# Fitting a helical minibinder to a DUF302 domain-containing protein

This site on a DUF302 domain-containing protein from the Terrabacteria group mixes greasy side chains with charged groups and exposed backbone. A binder, here a 70-residue minibinder, has to cover the nonpolar surface while compensating any polar group that it cuts off from water.

Target: MSNYAMKTILSGDLIEVRTRAVEALKAQGFGILSEIDVQKTLKEKLGLEYEPYLILGACNPNLARQALDTDRDIGLLLPCNVVLRQLEGEVEVSILDPEAMFSLTEEATRRQLEPLAQEARVRLSRALQTLEEAP

Starting binder: GESVLERLERLDRNFDDFAARHPGDDEKQAIAEQLTINATARLLQNADDGDAGKERRERIARKYLLRLAS

Here is the predicted structure of the unmutated complex.
């Protein structure tokens, strides 16, 4: 199990799980700023076949603002990635751990970001818990 | 502003620089790699196919996105 991601596996198809994930993230203050259809992009831009795979960029505006005020280059790491990958009959939802993401920054910056990373992680974990509990 | 190609070139250089500065730190390199892959996919999805520099953008994109296919 990857140390930098929080994961769960849900029954259903990609579109159904996406809808539930967006609602769970919104309930925790995370709006979706971007959506990358990796399967479509690989096919259209590179001529490659791939499984259904979506990357959602989730953003809590208040936390993002505070992170950018600390270090403007944090925009290279934002928004938080939420990956939905189609398995056989199931969808794996993976959310990048904000603490792992900020571990890539310089020590002083990382230290300043730690409270924001912790709050983001708690909220994102609650979103996953909601998905796991809702049939 | 910065063009899609310039953003891709910067992502590529930042990843290589990060990896070189953290030899043997497989976990941090894997995190940086995944972030670079995701950012590359985002930029490629939004790229104008008729834009100058298309071949260079695709070369960088293949470097990172083929890692998803393997």
């Amino acid at each position: 199990m990857s140390n930098y991601a929080m994961k769960t596996i849900l029954s259903g198809d990609l579109i159904e799980v996406r809808t539930r994930a967006v609602e769970a993230l919104k309930a925790q203050g995370f709006g979706i700023l971007s959506e990358i259809d990796v399967q479509k992009t690989l096919k259209e831009k590179l001529g490659l076949e791939y499984e259904p795979y979506l990357i959602l960029g989730a953003c809590n505006p208040n936390l993002a603002r505070q992170a950018l005020d600390t270090d403007r280059d944090i925009g290279l790491l934002l928004p938080c990635n939420v990956v939905l990958r189609q398995l056989e009959g199931e969808v794996e939802v993976s959310i990048l751990d904000p603490e792992a993401m900020f571990s890539l920054t310089e020590e002083a910056t990382r230290r300043q970001l730690e409270p924001l990373a912790q709050e983001a992680r708690v909220r994102l974990s609650r979103a996953l818990q909601t998905l796991e509990e809702a049939p | 502003g910065e063009s899609v190609l310039e953003r891709l070139e910067r992502l590529d250089r930042n990843f290589d620089d990060f990896a070189a500065r953290h030899p043997g730190d497989d976990e941090k390199q894997a995190i940086a790699e995944q972030l670079t892959i995701n950012a590359t996919a985002r930029l490629l999805q939004n790229a104008d196919d008729g834009d100058a520099g298309k071949e260079r953008r695709e070369r960088i994109a293949r470097k990172y996105l083929l890692r998803l296919a393997s």

All structures and changes in binding described here are computed, not measured.

At the start, binder helix 2 crosses the target's strands and reaches its flanking helices, helix 3 lies against target L42, L46 and Y50, and helix 1 touches target L104. Each mutant is made from, and compared with, the template, meaning the best design so far. Substitutions are always in the binder.

## Q34->E + N38->T

The prediction for Q34->E + N38->T is that binding is sharply up. On helix 2, Q34 only grazes target Y4 and Y53, whereas E34 settles against Y4. T38 keeps the asparagine's partners, target I55 and N81, and its methyl group may suit that partly nonpolar spot. Neither substitution can be credited alone, and both enter the template.

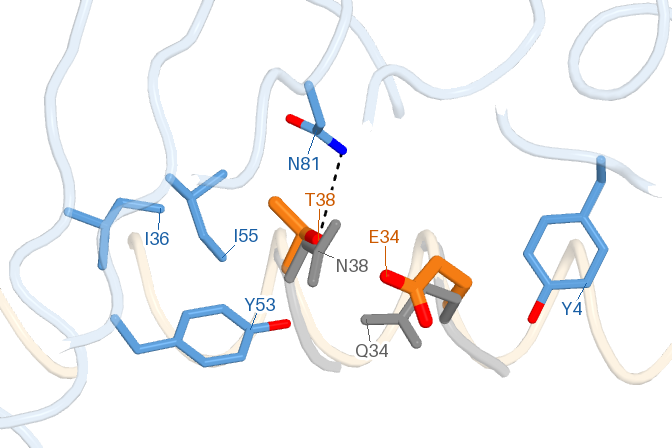
Q34->E + N38->T near target Y4, I55 and N81, with old side chains gray, new ones orange and target residues blue. The close-ups each come from a single predicted structure, whose polar contacts are dashed; a bond that most other predictions lack is treated as absent in the text.

## A41->Y

Per the model, A41->Y probably impairs recognition of the target. This helix 2 alanine scarcely reaches target I36 and T41, while tyrosine engages both, plus V38 and L42. However, binder L44 loses target T41 and L46, and binder E34 loses target Y4, suggesting that the ring shifts the surrounding interface. A41 stays.

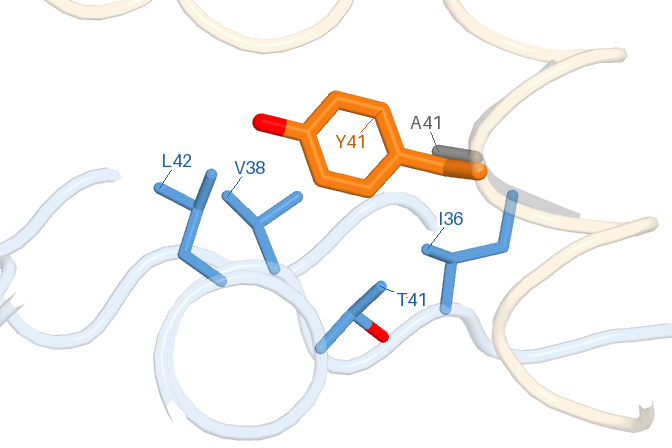
A41->Y beside target I36, V38, T41 and L42.

## A32->Y + L65->T

Once A32->Y + L65->T is introduced, the modelled interaction weakens. On helix 2, Y32 rests on target L104, which alanine only brushes. On helix 3, T65 retains target L42 but loses L46. The smaller, more polar threonine may cost more than tyrosine adds, though their effects are not separated. Neither is kept.

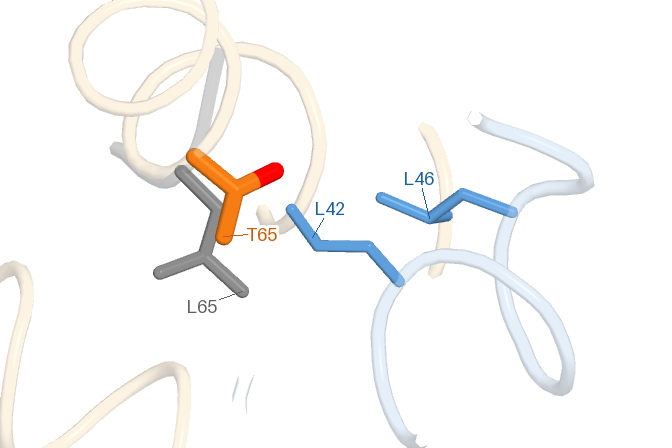
L65->T beside target L42 and L46.

## E34->I

The binder with E34->I is expected to bind less avidly than the template. Both side chains lie against target Y4, so the contacts leave the loss unexplained. A polar group may be a better neighbor for the tyrosine hydroxyl. E34 remains.

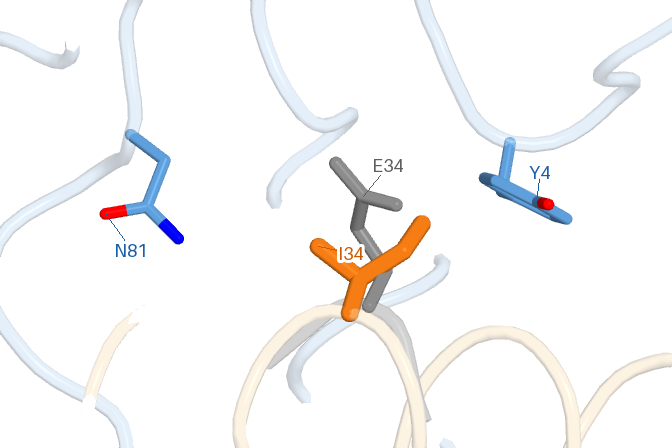
E34->I with target Y4 and N81.

## L35->F

For L35->F, the computed call is that binding is down. Leucine on helix 2 touches target L96, and phenylalanine adds L77, M101 and L104. Meanwhile binder T38 loses target N81, so the ring may gain its reach at the expense of the neighboring fit. The template keeps L35.

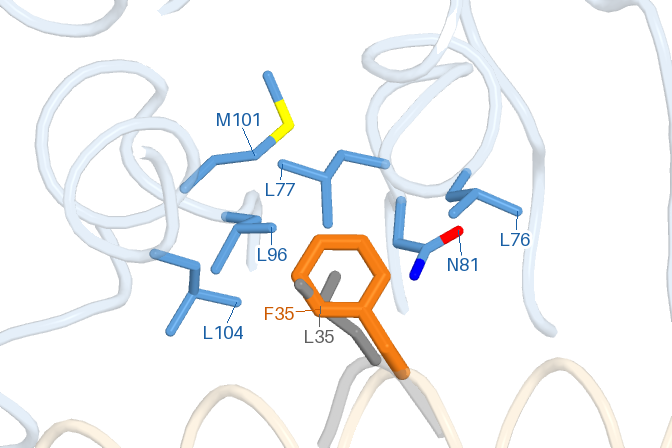
L35->F among target L77, N81, L96, M101 and L104.

## Q45->Y

The model suggests that Q45->Y impairs recognition. This helix 2 glutamine hydrogen-bonds to target T41 and to the backbone of target E35 and D37. Tyrosine still leans on target I36 and T41 but makes none of those bonds, which probably explains the loss. Q45 stays.

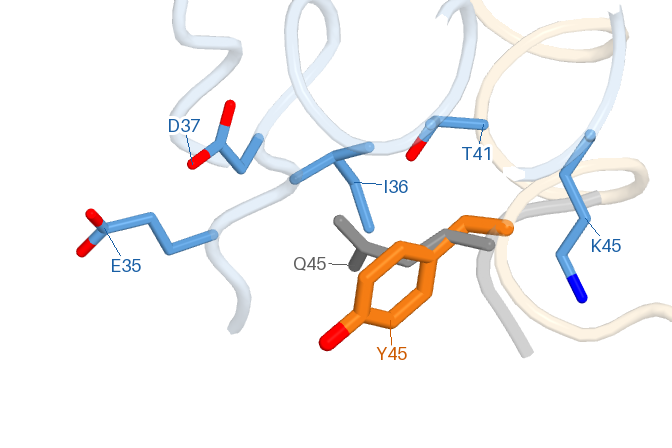
Q45->Y near target E35, I36, D37 and T41.

## I31->L + A39->G

With I31->L + A39->G in helix 2, the predicted interaction weakens greatly. L31 meets target Y4, A100 and L104, just as isoleucine does, and position 39 has no lasting target contact in either form. Altered branching could spoil the fit, or glycine could destabilize the helix; this mutant cannot distinguish the two. Both are discarded.

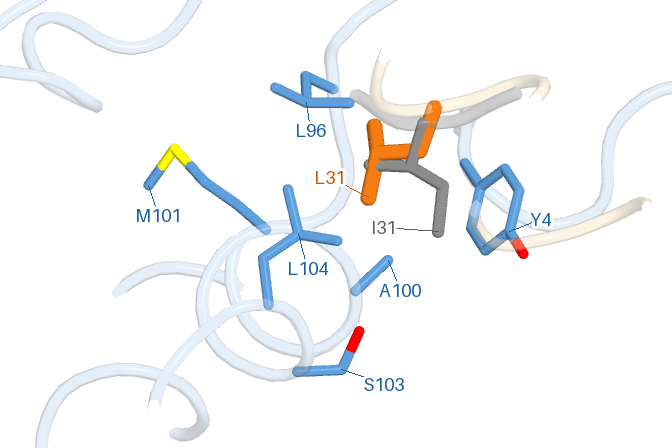
I31->L among target Y4, A100 and L104.

## T38->L

The T38->L mutant is predicted to bind far less avidly than the template. Target I55 and N81 remain the partners, so contacts alone offer no explanation. Leucine may be too large here, and it has no polar group to offer the target's asparagine. T38 is retained.

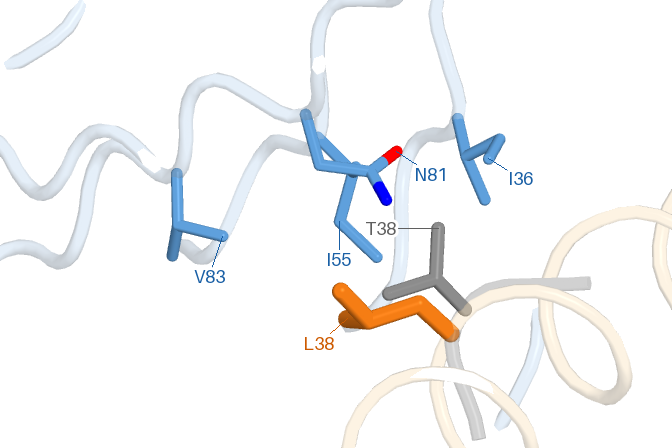
T38->L with target I36, I55, N81 and V83.

## L35->G + E58->L

The forecast for L35->G + E58->L is that binding is steeply down. In the template, L35 touches target L96, and E58 on helix 3 touches target L46. The mutant cannot be placed reliably on the target, so its contacts are unknown. Glycine removes a nonpolar side chain and may loosen helix 2, but either substitution could be responsible. Neither carries forward.

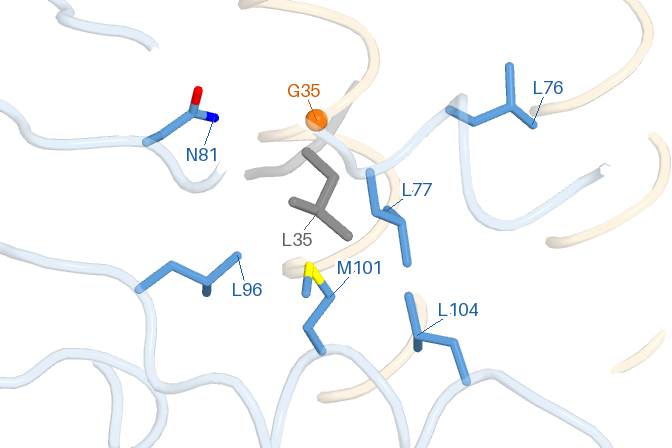
The site of L35->G, with target L77, L96, M101 and L104.

## R10->V

Per the model, R10->V probably leaves recognition intact. Neither arginine nor valine at this helix 1 position holds a steady contact with the target, consistent with the lack of effect. The template is unchanged.

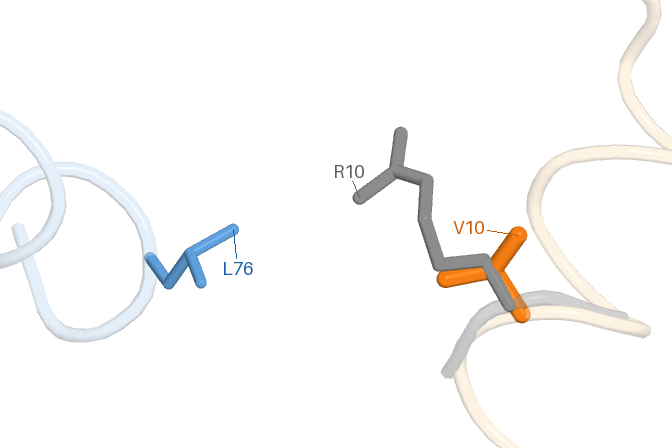
R10->V with target L76.

## E27->R

Once E27->R is introduced, the computed interaction strengthens. Glutamate at this early helix 2 position has no regular target partner, whereas the longer arginine hydrogen-bonds to target N3. Binder E34 also gains a hydrogen bond to target Y4. The charge reversal may additionally suit the acidic target E99. R27 joins the template.

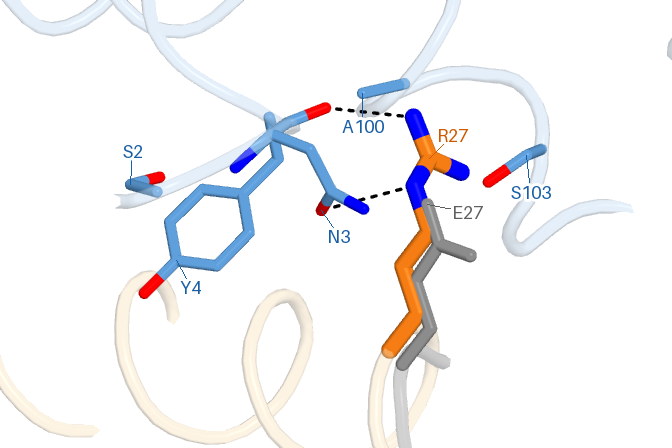
E27->R near target N3, Y4 and A100.

## R42->N

The binder with R42->N is expected to bind about as avidly as the template. Both side chains reach target I36 from helix 2, suggesting that this contact needs neither arginine's length nor its charge. R42 stays.

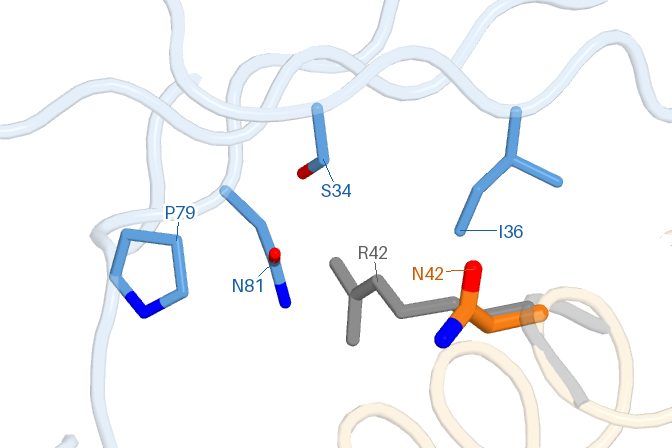
R42->N beside target S34 and I36.

## I31->M

For I31->M, predicted binding is far down. Methionine keeps target A100 and L104 but loses Y4, and the hydrogen bond from binder R27 to target N3 disappears. Compact, branched isoleucine may brace the target's loop and helix together better than a flexible chain can. I31 remains.

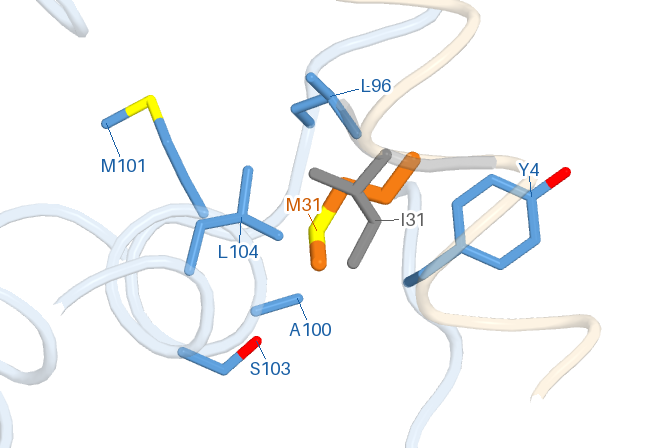
I31->M among target Y4, A100 and L104.

## R42->K

According to the model, R42->K probably preserves recognition. Lysine retains the positive charge and the contact with target I36. Binder D49 no longer nestles against target K45, at little apparent cost. The template again keeps R42.

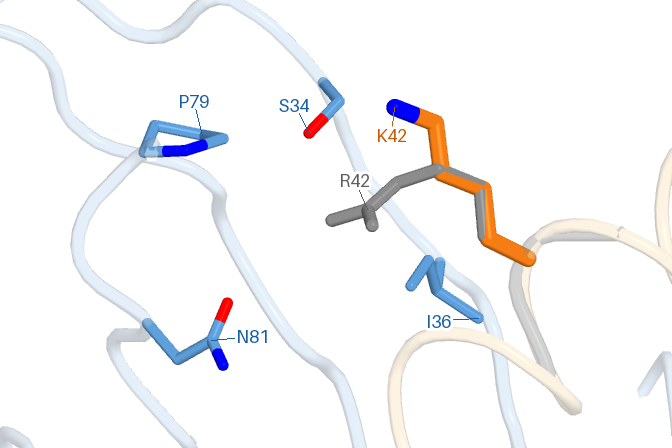
R42->K beside target S34 and I36.

## E58->N

With E58->N in place, the modelled interaction strengthens. Asparagine maintains the contact with target L46 and adds a hydrogen bond to the backbone of target K45. Its amide can donate to a backbone carbonyl, as charged glutamate cannot, which plausibly outweighs binder D49 losing its close fit against that lysine. N58 enters the template.

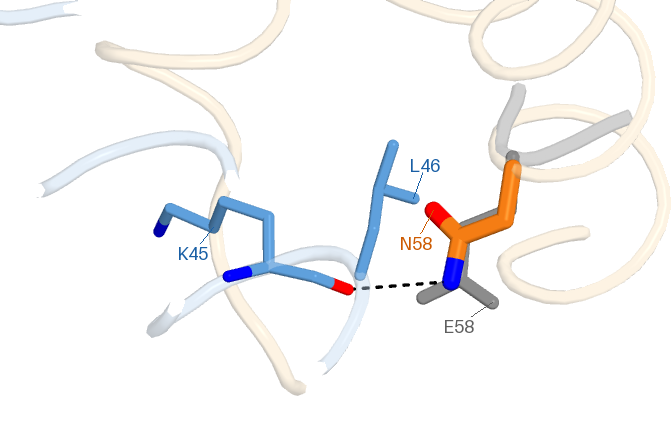
E58->N beside target K45 and L46.

## A30->I

The A30->I mutant is predicted to bind less avidly than the template. Both helix 2 residues touch target Y4, but with isoleucine, binder E34 loses its hold on that tyrosine, hydrogen bond included. Binder R27 also loses the salt bridge it makes with target E99 in this template. The added bulk seems to displace useful neighbors, and A30 stays.

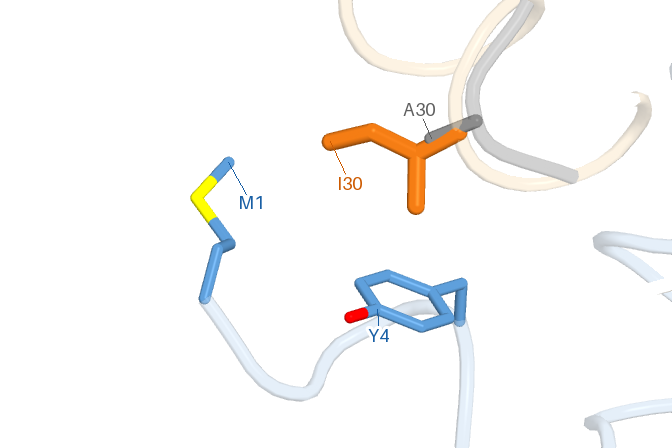
A30->I near target M1 and Y4.

## Q45->E

The computed call for Q45->E is that binding is down. Glutamate still touches target I36 but loses T41 and the backbone hydrogen bonds to E35 and D37. Binder R27 also parts from target A100. Because glutamate nearly matches glutamine in shape, the likely cause is the exchange of a hydrogen-bond donor for a negative charge. Q45 is kept.

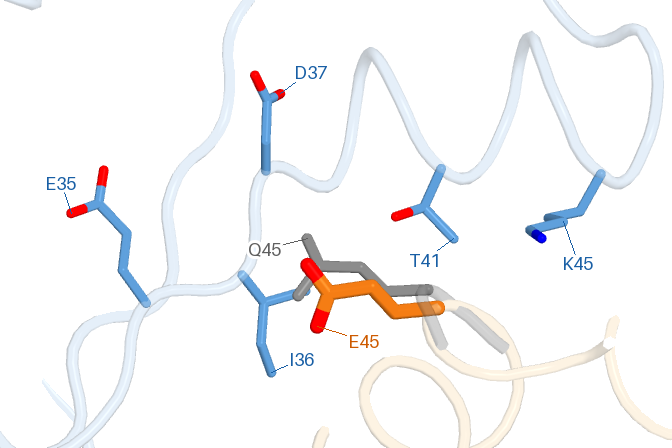
Q45->E near target E35, I36, D37 and T41.

## The final design

The best design carries E27->R + Q34->E + N38->T + E58->N. It is predicted to bind far better than the starting binder, and its interface is modelled with confidence.

Final binder: GESVLERLERLDRNFDDFAARHPGDDRKQAIAEELTITATARLLQNADDGDAGKERRNRIARKYLLRLAS

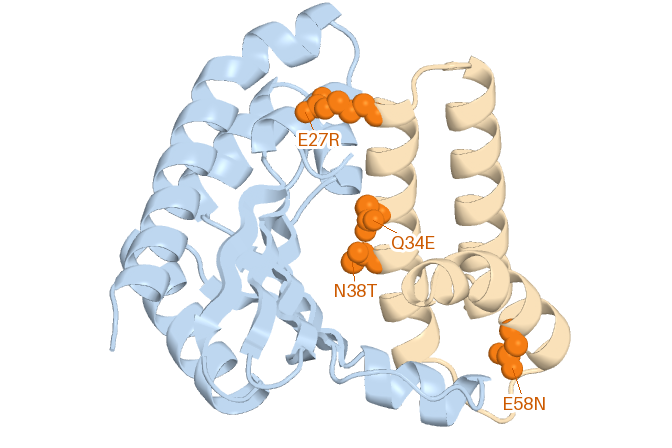
The final complex, with the target pale blue, the binder pale orange and side chains that differ from the start as orange spheres.

## What this target wants from a binder

The predictions favor a closely fitted helix 2, with isoleucine at 31 spanning target Y4, A100 and L104, and a small threonine at 38 against target I55 and N81. They also favor neutral amides facing exposed target backbone: binder Q45 at target E35 and D37, and binder N58 at target K45. Arginine at 27 can reach target N3 or E99, while glutamate at 34 pairs with target Y4. Binder L44, L65 and L68 supply nonpolar cover around target L42, L46 and Y50, though none is tested alone.

Binder positions 10 and 42 tolerate the substitutions tried. The predictions disfavor larger side chains at binder positions 30, 35, 38 and 41, isoleucine at 34, methionine at 31, and loss of the amide at 45. Glycine in helix 2 is suspect too, although it appears only in paired substitutions. At this site, the models favor preserving the neighboring fit over simply touching more of the target.